The starting design was an 88-residue minibinder that laid its second and third helices against a glutaredoxin-like protein from Trichosporonaceae.

Starting binder: MYEQMKKAYAILERIKKEVLSSDDKELRKAFRKAFWAAKGLLQFLERREASTGMSAESVPKNMVDEFLSLFGYKNFEDFMEAYKKLLQ

Target: MPPRVPISRLPRLTLFTGGPECGLCEVSRELRNADHANFQVALDYLDLVYETHPFDLELFNIRDPPKEADPMEANKWKRMYQYDIPVLHLEGKEVQRNKINTPELKKILEDWQAQRREEQQASK

Computed backbone of the complex, before any changes:
């Protein structure tokens, strides 16, 4: 019987936010400041979760989406989320929107890790 | 700046487990901030290179500074200073 290898990789969270990176975006100073504050608050909440439930963080700027993204899908995210940021996806599936609930996110991550262990064991 | 960030990220990845086991809460916060900033910036630079064909190394400094400001750094030099403190 082969030795059991611990299977642990970090879950991937994608944080959807508004970003100031697009120089072509004609946003007011007020909106830019709000986006910055929103992003920084989201990172603070994610920092609290990370201390006990580490994850890999990906960033998605809804105002300057990744080039690899399907253009129709990226436009969908922008339309869907522009009034609801911050939004979190876990492994590509939406799990929270409008705010980050840290106790709930911790439970979501724990459930994901438990399910991943079951899938790894079942595939042996 | 791109090559410097790639090296910084690789080193941050290497020390991640050691820092995660530290009792120093402020050290863990500084590490996480730098780690997320470096990962996000690299993703941005690589996306920009793919979409424009311009080398990720040729990125305007003000774009890098603005990106890093989202993580609370004043500019690229401020990030590099914070990163180097993590290595001490």
């Amino acid at each position: 019987m082969p030795p059991r290898v611990p299977i642990s990789r970090l879950p991937r969270l994608t944080l959807f936010t508004g970003g100031p990176e697009c120089g072509l975006c004609e946003v007011s100073r007020e909106l830019r400041n709000a986006d910055h504050a929103n992003f920084q608050v989201a990172l603070d909440y994610l920092d609290l979760v990370y201390e006990t439930h580490p994850f890999d963080l990906e960033l998605f700027n809804i105002r300057d989406p990744p080039k690899e993204a399907d253009p129709m899908e990226a436009n969908k995210w922008k339309r869907m989320y522009q009034y609801d940021i911050p939004v979190l996806h876990l492994e590509g599936k939406e799990v929270q929107r409008n705010k980050i609930n840290t106790p709930e996110l911790k439970k979501i991550l724990e459930d994901w890790q438990a399910q991943r262990r079951e899938e790894q064991q079942a595939s042996k | 700046m791109y090559e410097q960030m790639k090296k910084a990220y690789a080193i941050l990845e290497r020390i991640k487990k050691e820092v995660l086991s530290s009792d120093d809460k402020e050290l863990r916060k500084a590490f996480r901030k730098a780690f997320w900033a470096a990962k996000g910036l690299l993703q941005f630079l690589e996306r920009r290179e793919a979409s424009t064909g311009m080398s990720a190394e040729s990125v305007p400094k003000n774009m890098v500074d603005e990106f890093l400001s989202l993580f609370g750094y004043k500019n690229f030099e401020d990030f590099m200073e914070a990163y180097k403190k993590l290595l001490q």

On binder helix 2, Arg28 and Arg32 paired with acidic residues of a target helix, Trp36 covered a largely nonpolar patch beside them, and Arg47 and Ser51 reached a target loop. Helix 3 set Leu70 and Phe71 against target Phe39. All structures and outcomes here were computed from models of the interface, not measured.

The first trial, R32E, replaced an arginine that formed a salt bridge with target Asp47 and leaned on Tyr50. It probably left the binder holding far less tightly, going by the prediction. No reliable binding geometry emerged, plausibly because one carboxylate now faced another.

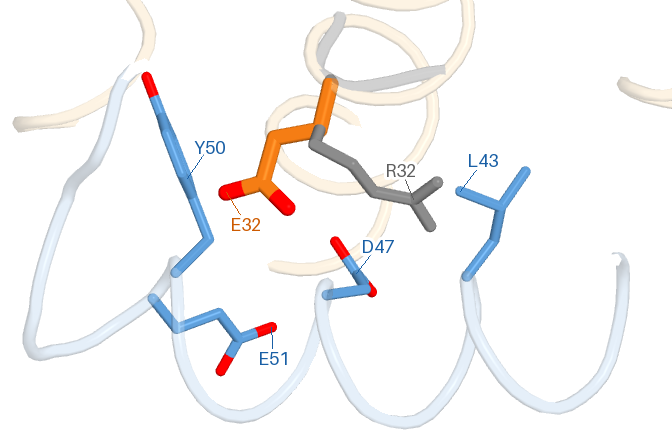
R32E overlaid on the earlier pose, with the old side chain gray, the new one orange, and target Leu43, Asp47, Tyr50 and Glu51 blue. The close-ups each come from a single predicted structure, whose polar contacts are dashed; the text goes by what most predictions agree on, which may be fewer bonds.

F71V changed the ring lying against target Phe39, Leu43 and Leu59. Calculations indicated that it strongly disfavored complex formation. The binder could not be placed with confidence; valine was presumably too short to span this hydrophobic patch.

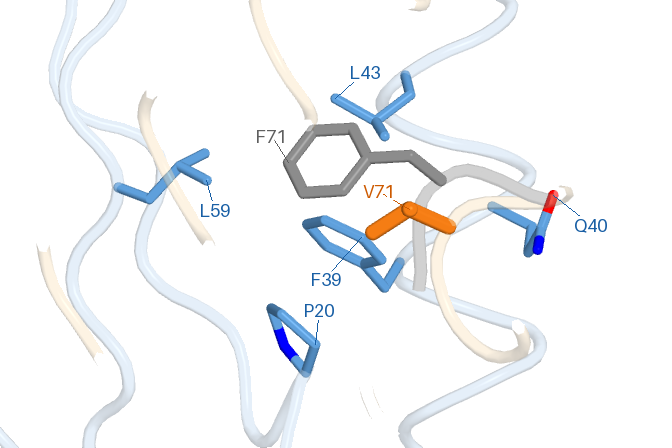
F71V with target Phe39, Leu43 and Leu59.

F71Y added a hydroxyl to that same ring. With it, the predicted hold on the target loosened. Placement was again uncertain, but burying a polar group among nonpolar side chains would be a likely cost.

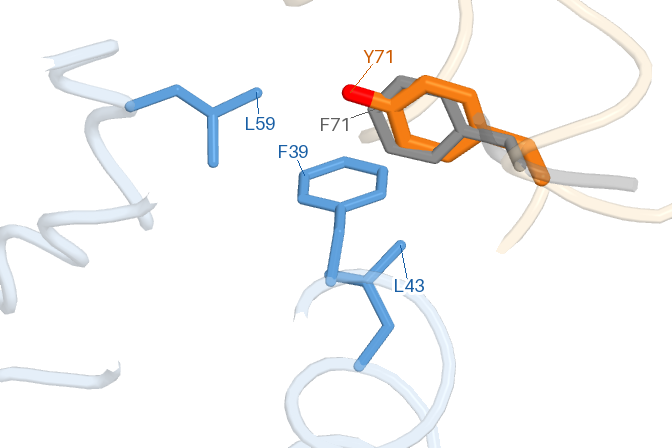
F71Y with target Phe39, Leu43 and Leu59.

F67R, on helix 3, replaced a phenylalanine that only grazed target Leu59. The computed verdict was essentially unchanged binding. The arginine paired with target Asp64 and hydrogen-bonded to the backbone of Pro20 and Glu21, but packing lost at target Asp47 and Lys67 may have offset the gains. It was not kept.

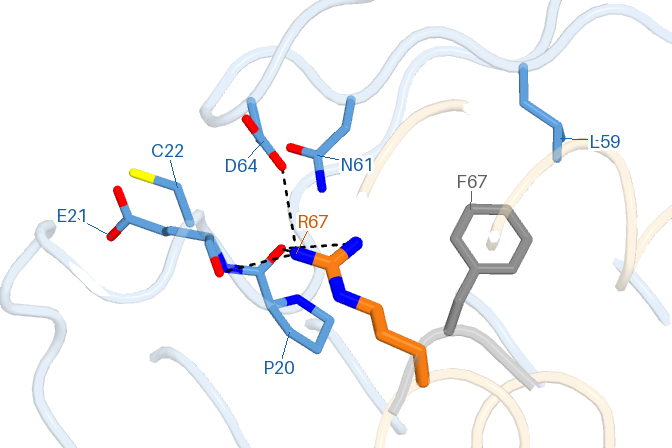
F67R with target Pro20, Glu21, Leu59 and Asp64.

K25E reversed a charge on helix 2, at a position with no lasting target contact. What it did, basically, was leave predicted binding as it was. The glutamate found no steady partner either, and the baseline stood.

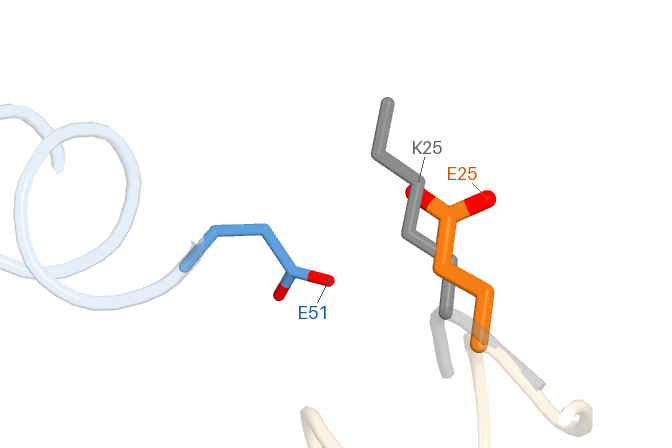
K25E with target Glu51.

F71M put a flexible chain in place of the ring touching target Phe39, Leu43 and Leu59. The binder was expected to bind less tightly. It had no dependable pose, suggesting that hydrophobicity alone could not replace the flat, rigid phenyl group.

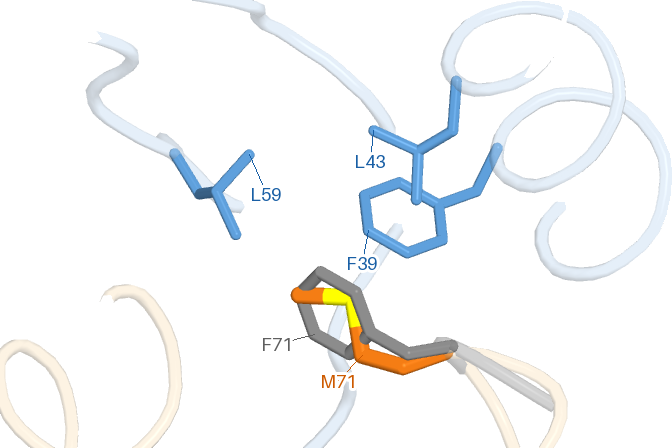
F71M with target Phe39, Leu43 and Leu59.

R32H exchanged the arginine on target Asp47 and Tyr50 for histidine. By calculation, it greatly disfavored the complex. No convincing arrangement was found, perhaps because a shorter, mostly neutral side chain could not sustain the salt bridge.

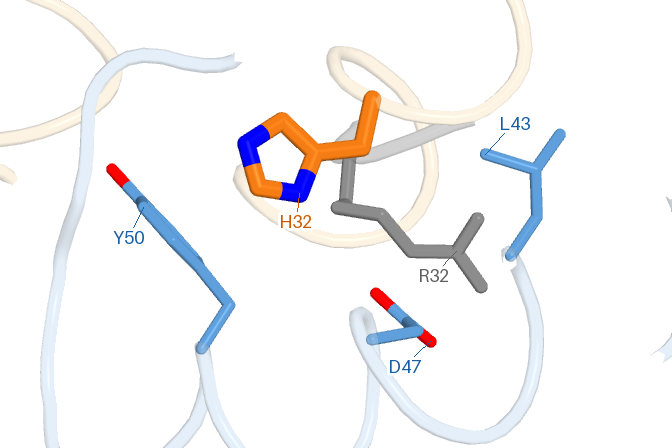
R32H with target Leu43, Asp47 and Tyr50.

Q43Y replaced a helix 2 glutamine that brushed the target strand from Leu57 to Leu59. With this substitution, the modelled grip weakened. The tyrosine contacted target Pro20, Leu59 and Pro66 and hydrogen-bonded to the backbone of Asn61 and Asp64. However, the binder shifted, and its Arg32, Ser51 and Leu70 each lost some packing, so the ring apparently fitted at the expense of existing contacts.

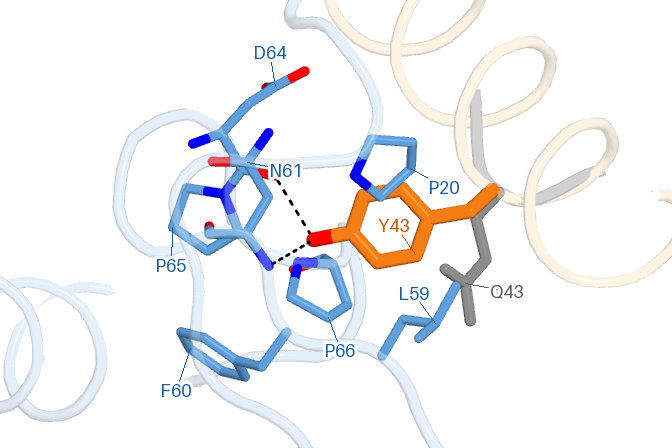
Q43Y, with the old binder overlaid on the new pose, beside target Pro20, Leu59, Asn61, Asp64 and Pro66.

R47Y changed the arginine resting on target Pro66. The predicted verdict was reduced binding. The pose was too uncertain to interpret, though a flexible cation may suit the loop carrying target Asp64 better than a ring does.

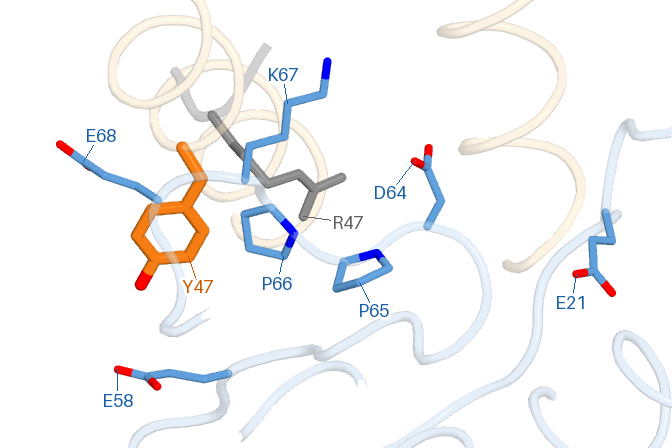
R47Y with target Asp64, Pro65, Pro66 and Lys67.

K16F, on helix 1, replaced a lysine in glancing contact with target Leu10 and Tyr50. Its effect was to boost predicted binding. The phenylalanine settled against target Leu10, and binder Lys39 and Gln43 gained hydrogen bonds to the target strand's backbone, although binder Arg28 lost its salt bridge. Added nonpolar contact or subtly better seating could account for the gain. K16F became the baseline.

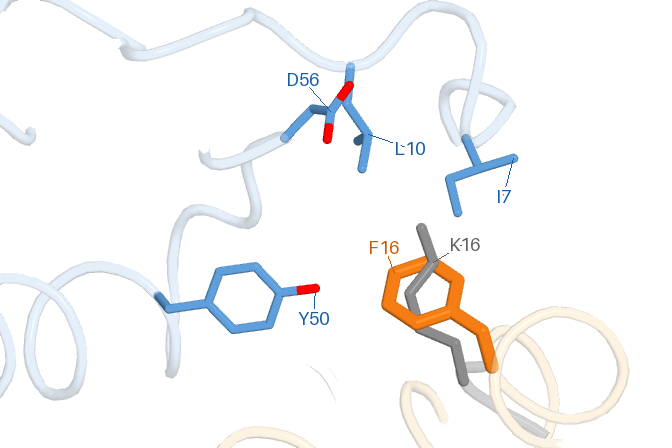
K16F with target Ile7, Leu10, Tyr50 and Asp56.

On that background, R32V replaced the arginine that engaged target Asp47 and Tyr50. It probably left the modelled binder attached far less tightly. No trustworthy pose remained. Valine offers neither charge nor reach, and its branched shape may also have sat poorly in the helix.

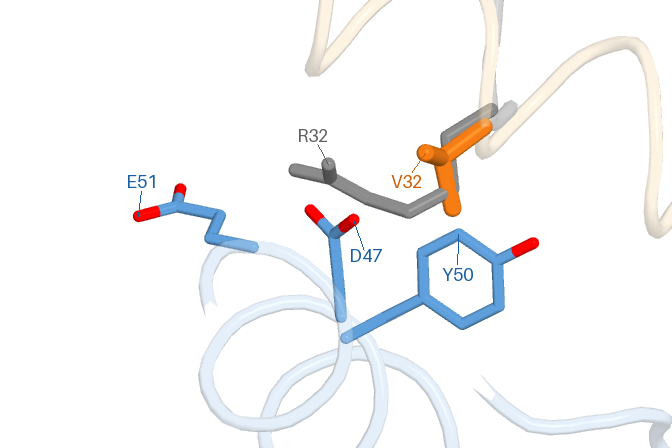
R32V with target Asp47, Tyr50 and Glu51.

L70H altered the leucine now touching target Pro20, His36, Phe39 and Gln40. The calculations indicated that it disfavored association. Histidine retained those contacts except Gln40, while binder Phe16 and Lys39 lost contacts elsewhere. A polar ring was likely a poorer match for the proline and phenylalanine surfaces.

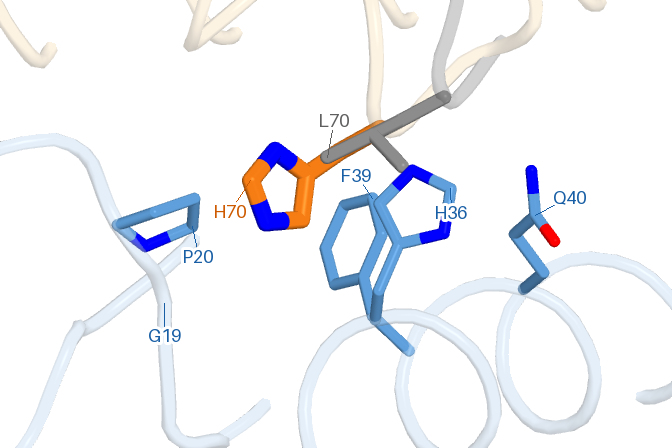
L70H with target Pro20, His36, Phe39 and Gln40.

A10S changed a helix 1 alanine that made no consistent contact with the target. The predicted hold stayed about the same. Serine likewise remained out of the interface and was not carried forward.

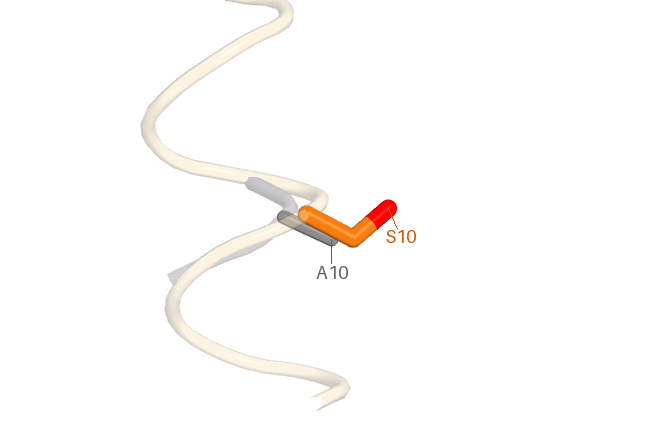
A10S, with no target residue near enough to draw.

W36R replaced the tryptophan spread across target Leu43, Leu46, Asp47, Tyr50, Phe55 and Leu57. The verdict from the models was sharply reduced binding. The binder no longer docked convincingly, presumably because a charged chain could not cover the broad nonpolar surface between helix and strand as the indole had.

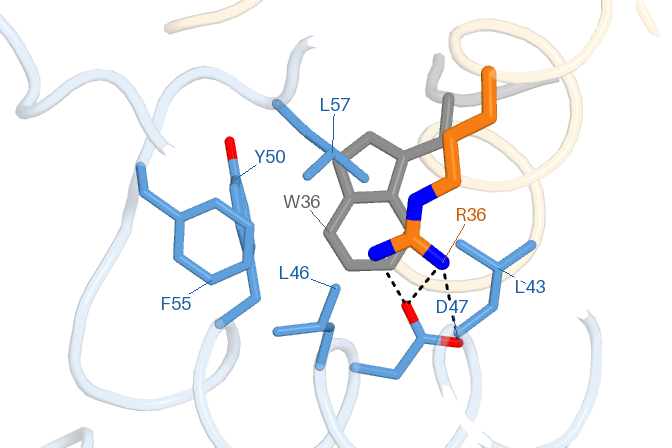
W36R with target Leu43, Leu46, Asp47, Tyr50, Phe55 and Leu57.

L70F put a phenyl ring where leucine met target Pro20, His36, Phe39 and Gln40. What it did was strengthen predicted binding. The ring gave up packing against target Gln40 but extended to Gly19 and Asp35, suggesting room for a larger hydrophobe. Binder Arg28 regained its salt bridge and Arg47 paired with target Glu21, while binder Phe16 left target Leu10. L70F joined K16F in the baseline.

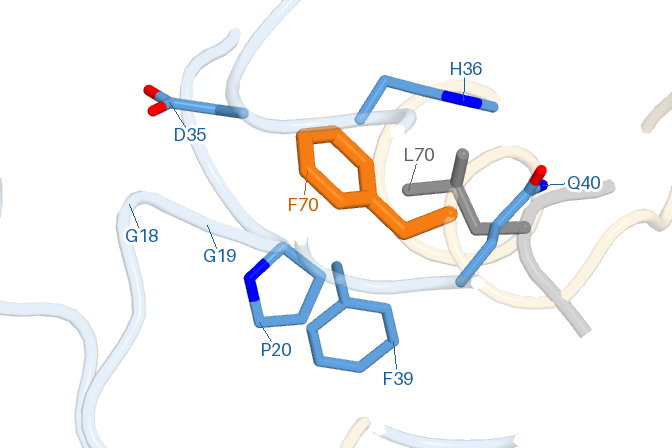
L70F with target Gly19, Pro20, Asp35, His36 and Phe39.

S51E replaced a helix 2 serine that by now scarcely reached target Lys67. With it, the computed hold tightened. The glutamate lay against that lysine and hydrogen-bonded to its backbone; no salt bridge appeared, so reach may have mattered more than charge. Binder Ser69 and Phe71 also gained contacts, while Arg47 parted from target Glu21. S51E was added to the baseline.

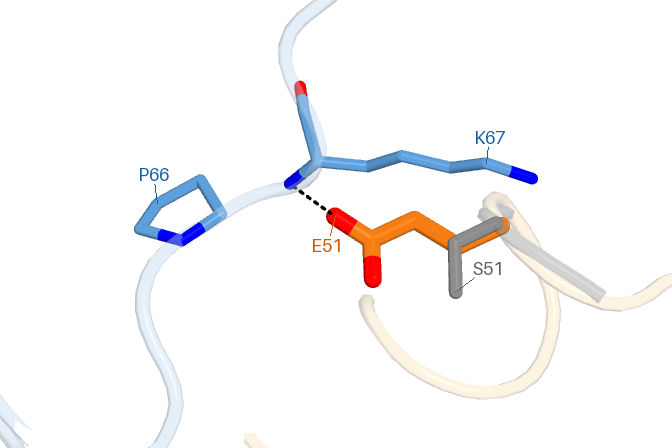
S51E with target Pro66 and Lys67.

F70Y added a hydroxyl to the ring on target Gly19, Pro20, Asp35, His36 and Phe39. The binder was predicted to bind about as tightly as before. Tyrosine kept that packing apart from Asp35, so this site seemed to accommodate a hydroxyl without benefiting from it. Phenylalanine stayed.

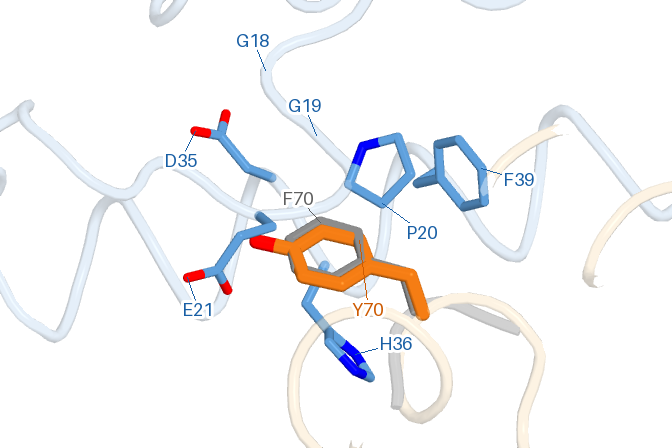
F70Y with target Gly19, Pro20, Asp35, His36 and Phe39.

F71A removed the ring that now met target Pro20, Phe39, Leu43 and Leu59. Calculations indicated that it heavily disfavored complex formation. The binder had no well-defined placement, and a methyl group likely left a gap that the accumulated substitutions could not make up for.

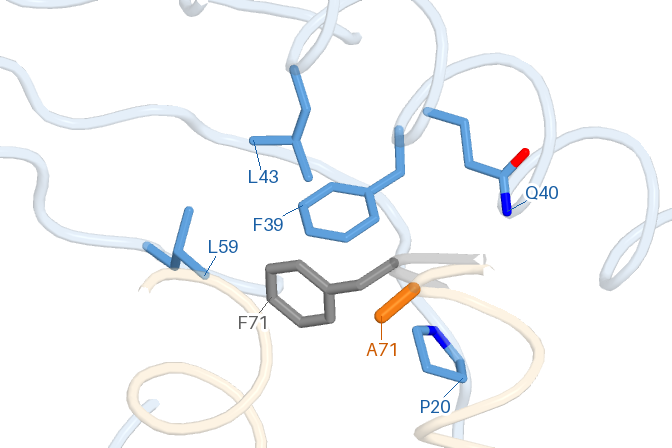
F71A with target Pro20, Phe39, Leu43 and Leu59.

R32H was tried again, with the arginine now bridging target Asp47 and Glu51 and lying on Tyr50. The predicted hold loosened. This time a pose survived, with histidine hydrogen-bonded to target Asp47 and touching Tyr50, but the salt bridges from binder positions 28 and 32 were gone. The remodelled interface may have cushioned a loss that was more severe in the starting design.

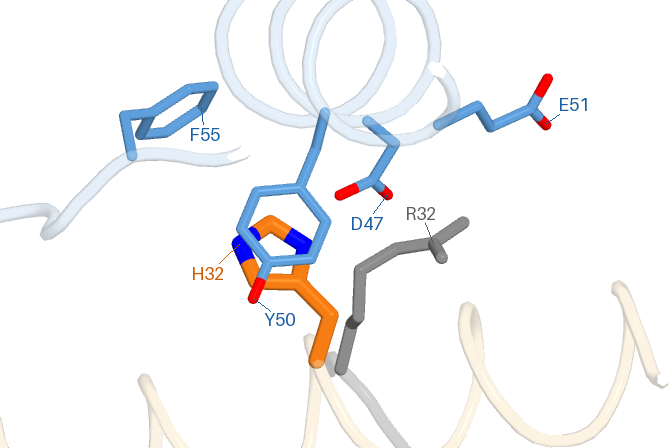
R32H with target Asp47, Tyr50, Glu51 and Phe55.

The best design combined K16F, L70F and S51E. It had a confidently modelled interface and was predicted to bind far better than the start.

Final binder: MYEQMKKAYAILERIFKEVLSSDDKELRKAFRKAFWAAKGLLQFLERREAETGMSAESVPKNMVDEFLSFFGYKNFEDFMEAYKKLLQ

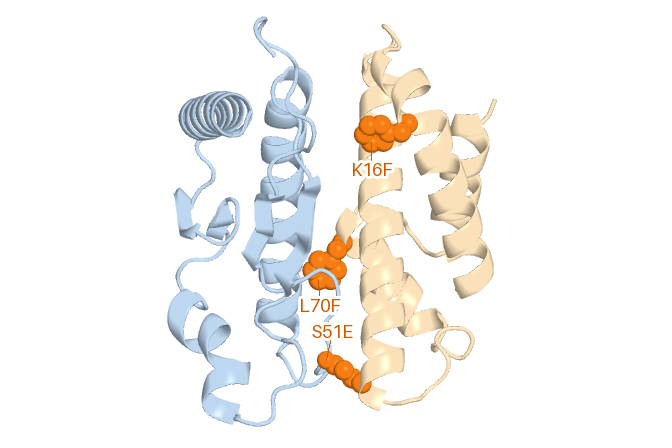
The final complex, with the target pale blue, the binder pale orange, and side chains changed from the start as orange spheres.

Overall, the predictions favored a binder anchored by Trp36 on the broad patch between the target's helix and strand, Phe71 against target Phe39, Leu43 and Leu59, and a long, positive Arg32 beside target Asp47 and Glu51. Around that core they preferred phenylalanine or tyrosine at binder position 70, arginine over tyrosine at 47, and glutamate at 51 to reach target Lys67. Phenylalanine was also favored at binder position 16, although its contact with target Leu10 did not persist and its role remained unclear.

They argued against shortening Arg32 or removing its positive charge, putting arginine at 36 or histidine at 70, fitting tyrosine at 43, or making position 71 smaller, more flexible or more polar. The substitutions at binder positions 10, 25 and 67 made little difference. New contacts alone did not ensure better predicted binding, and every gain came with Arg32, Trp36 and Phe71 left in place.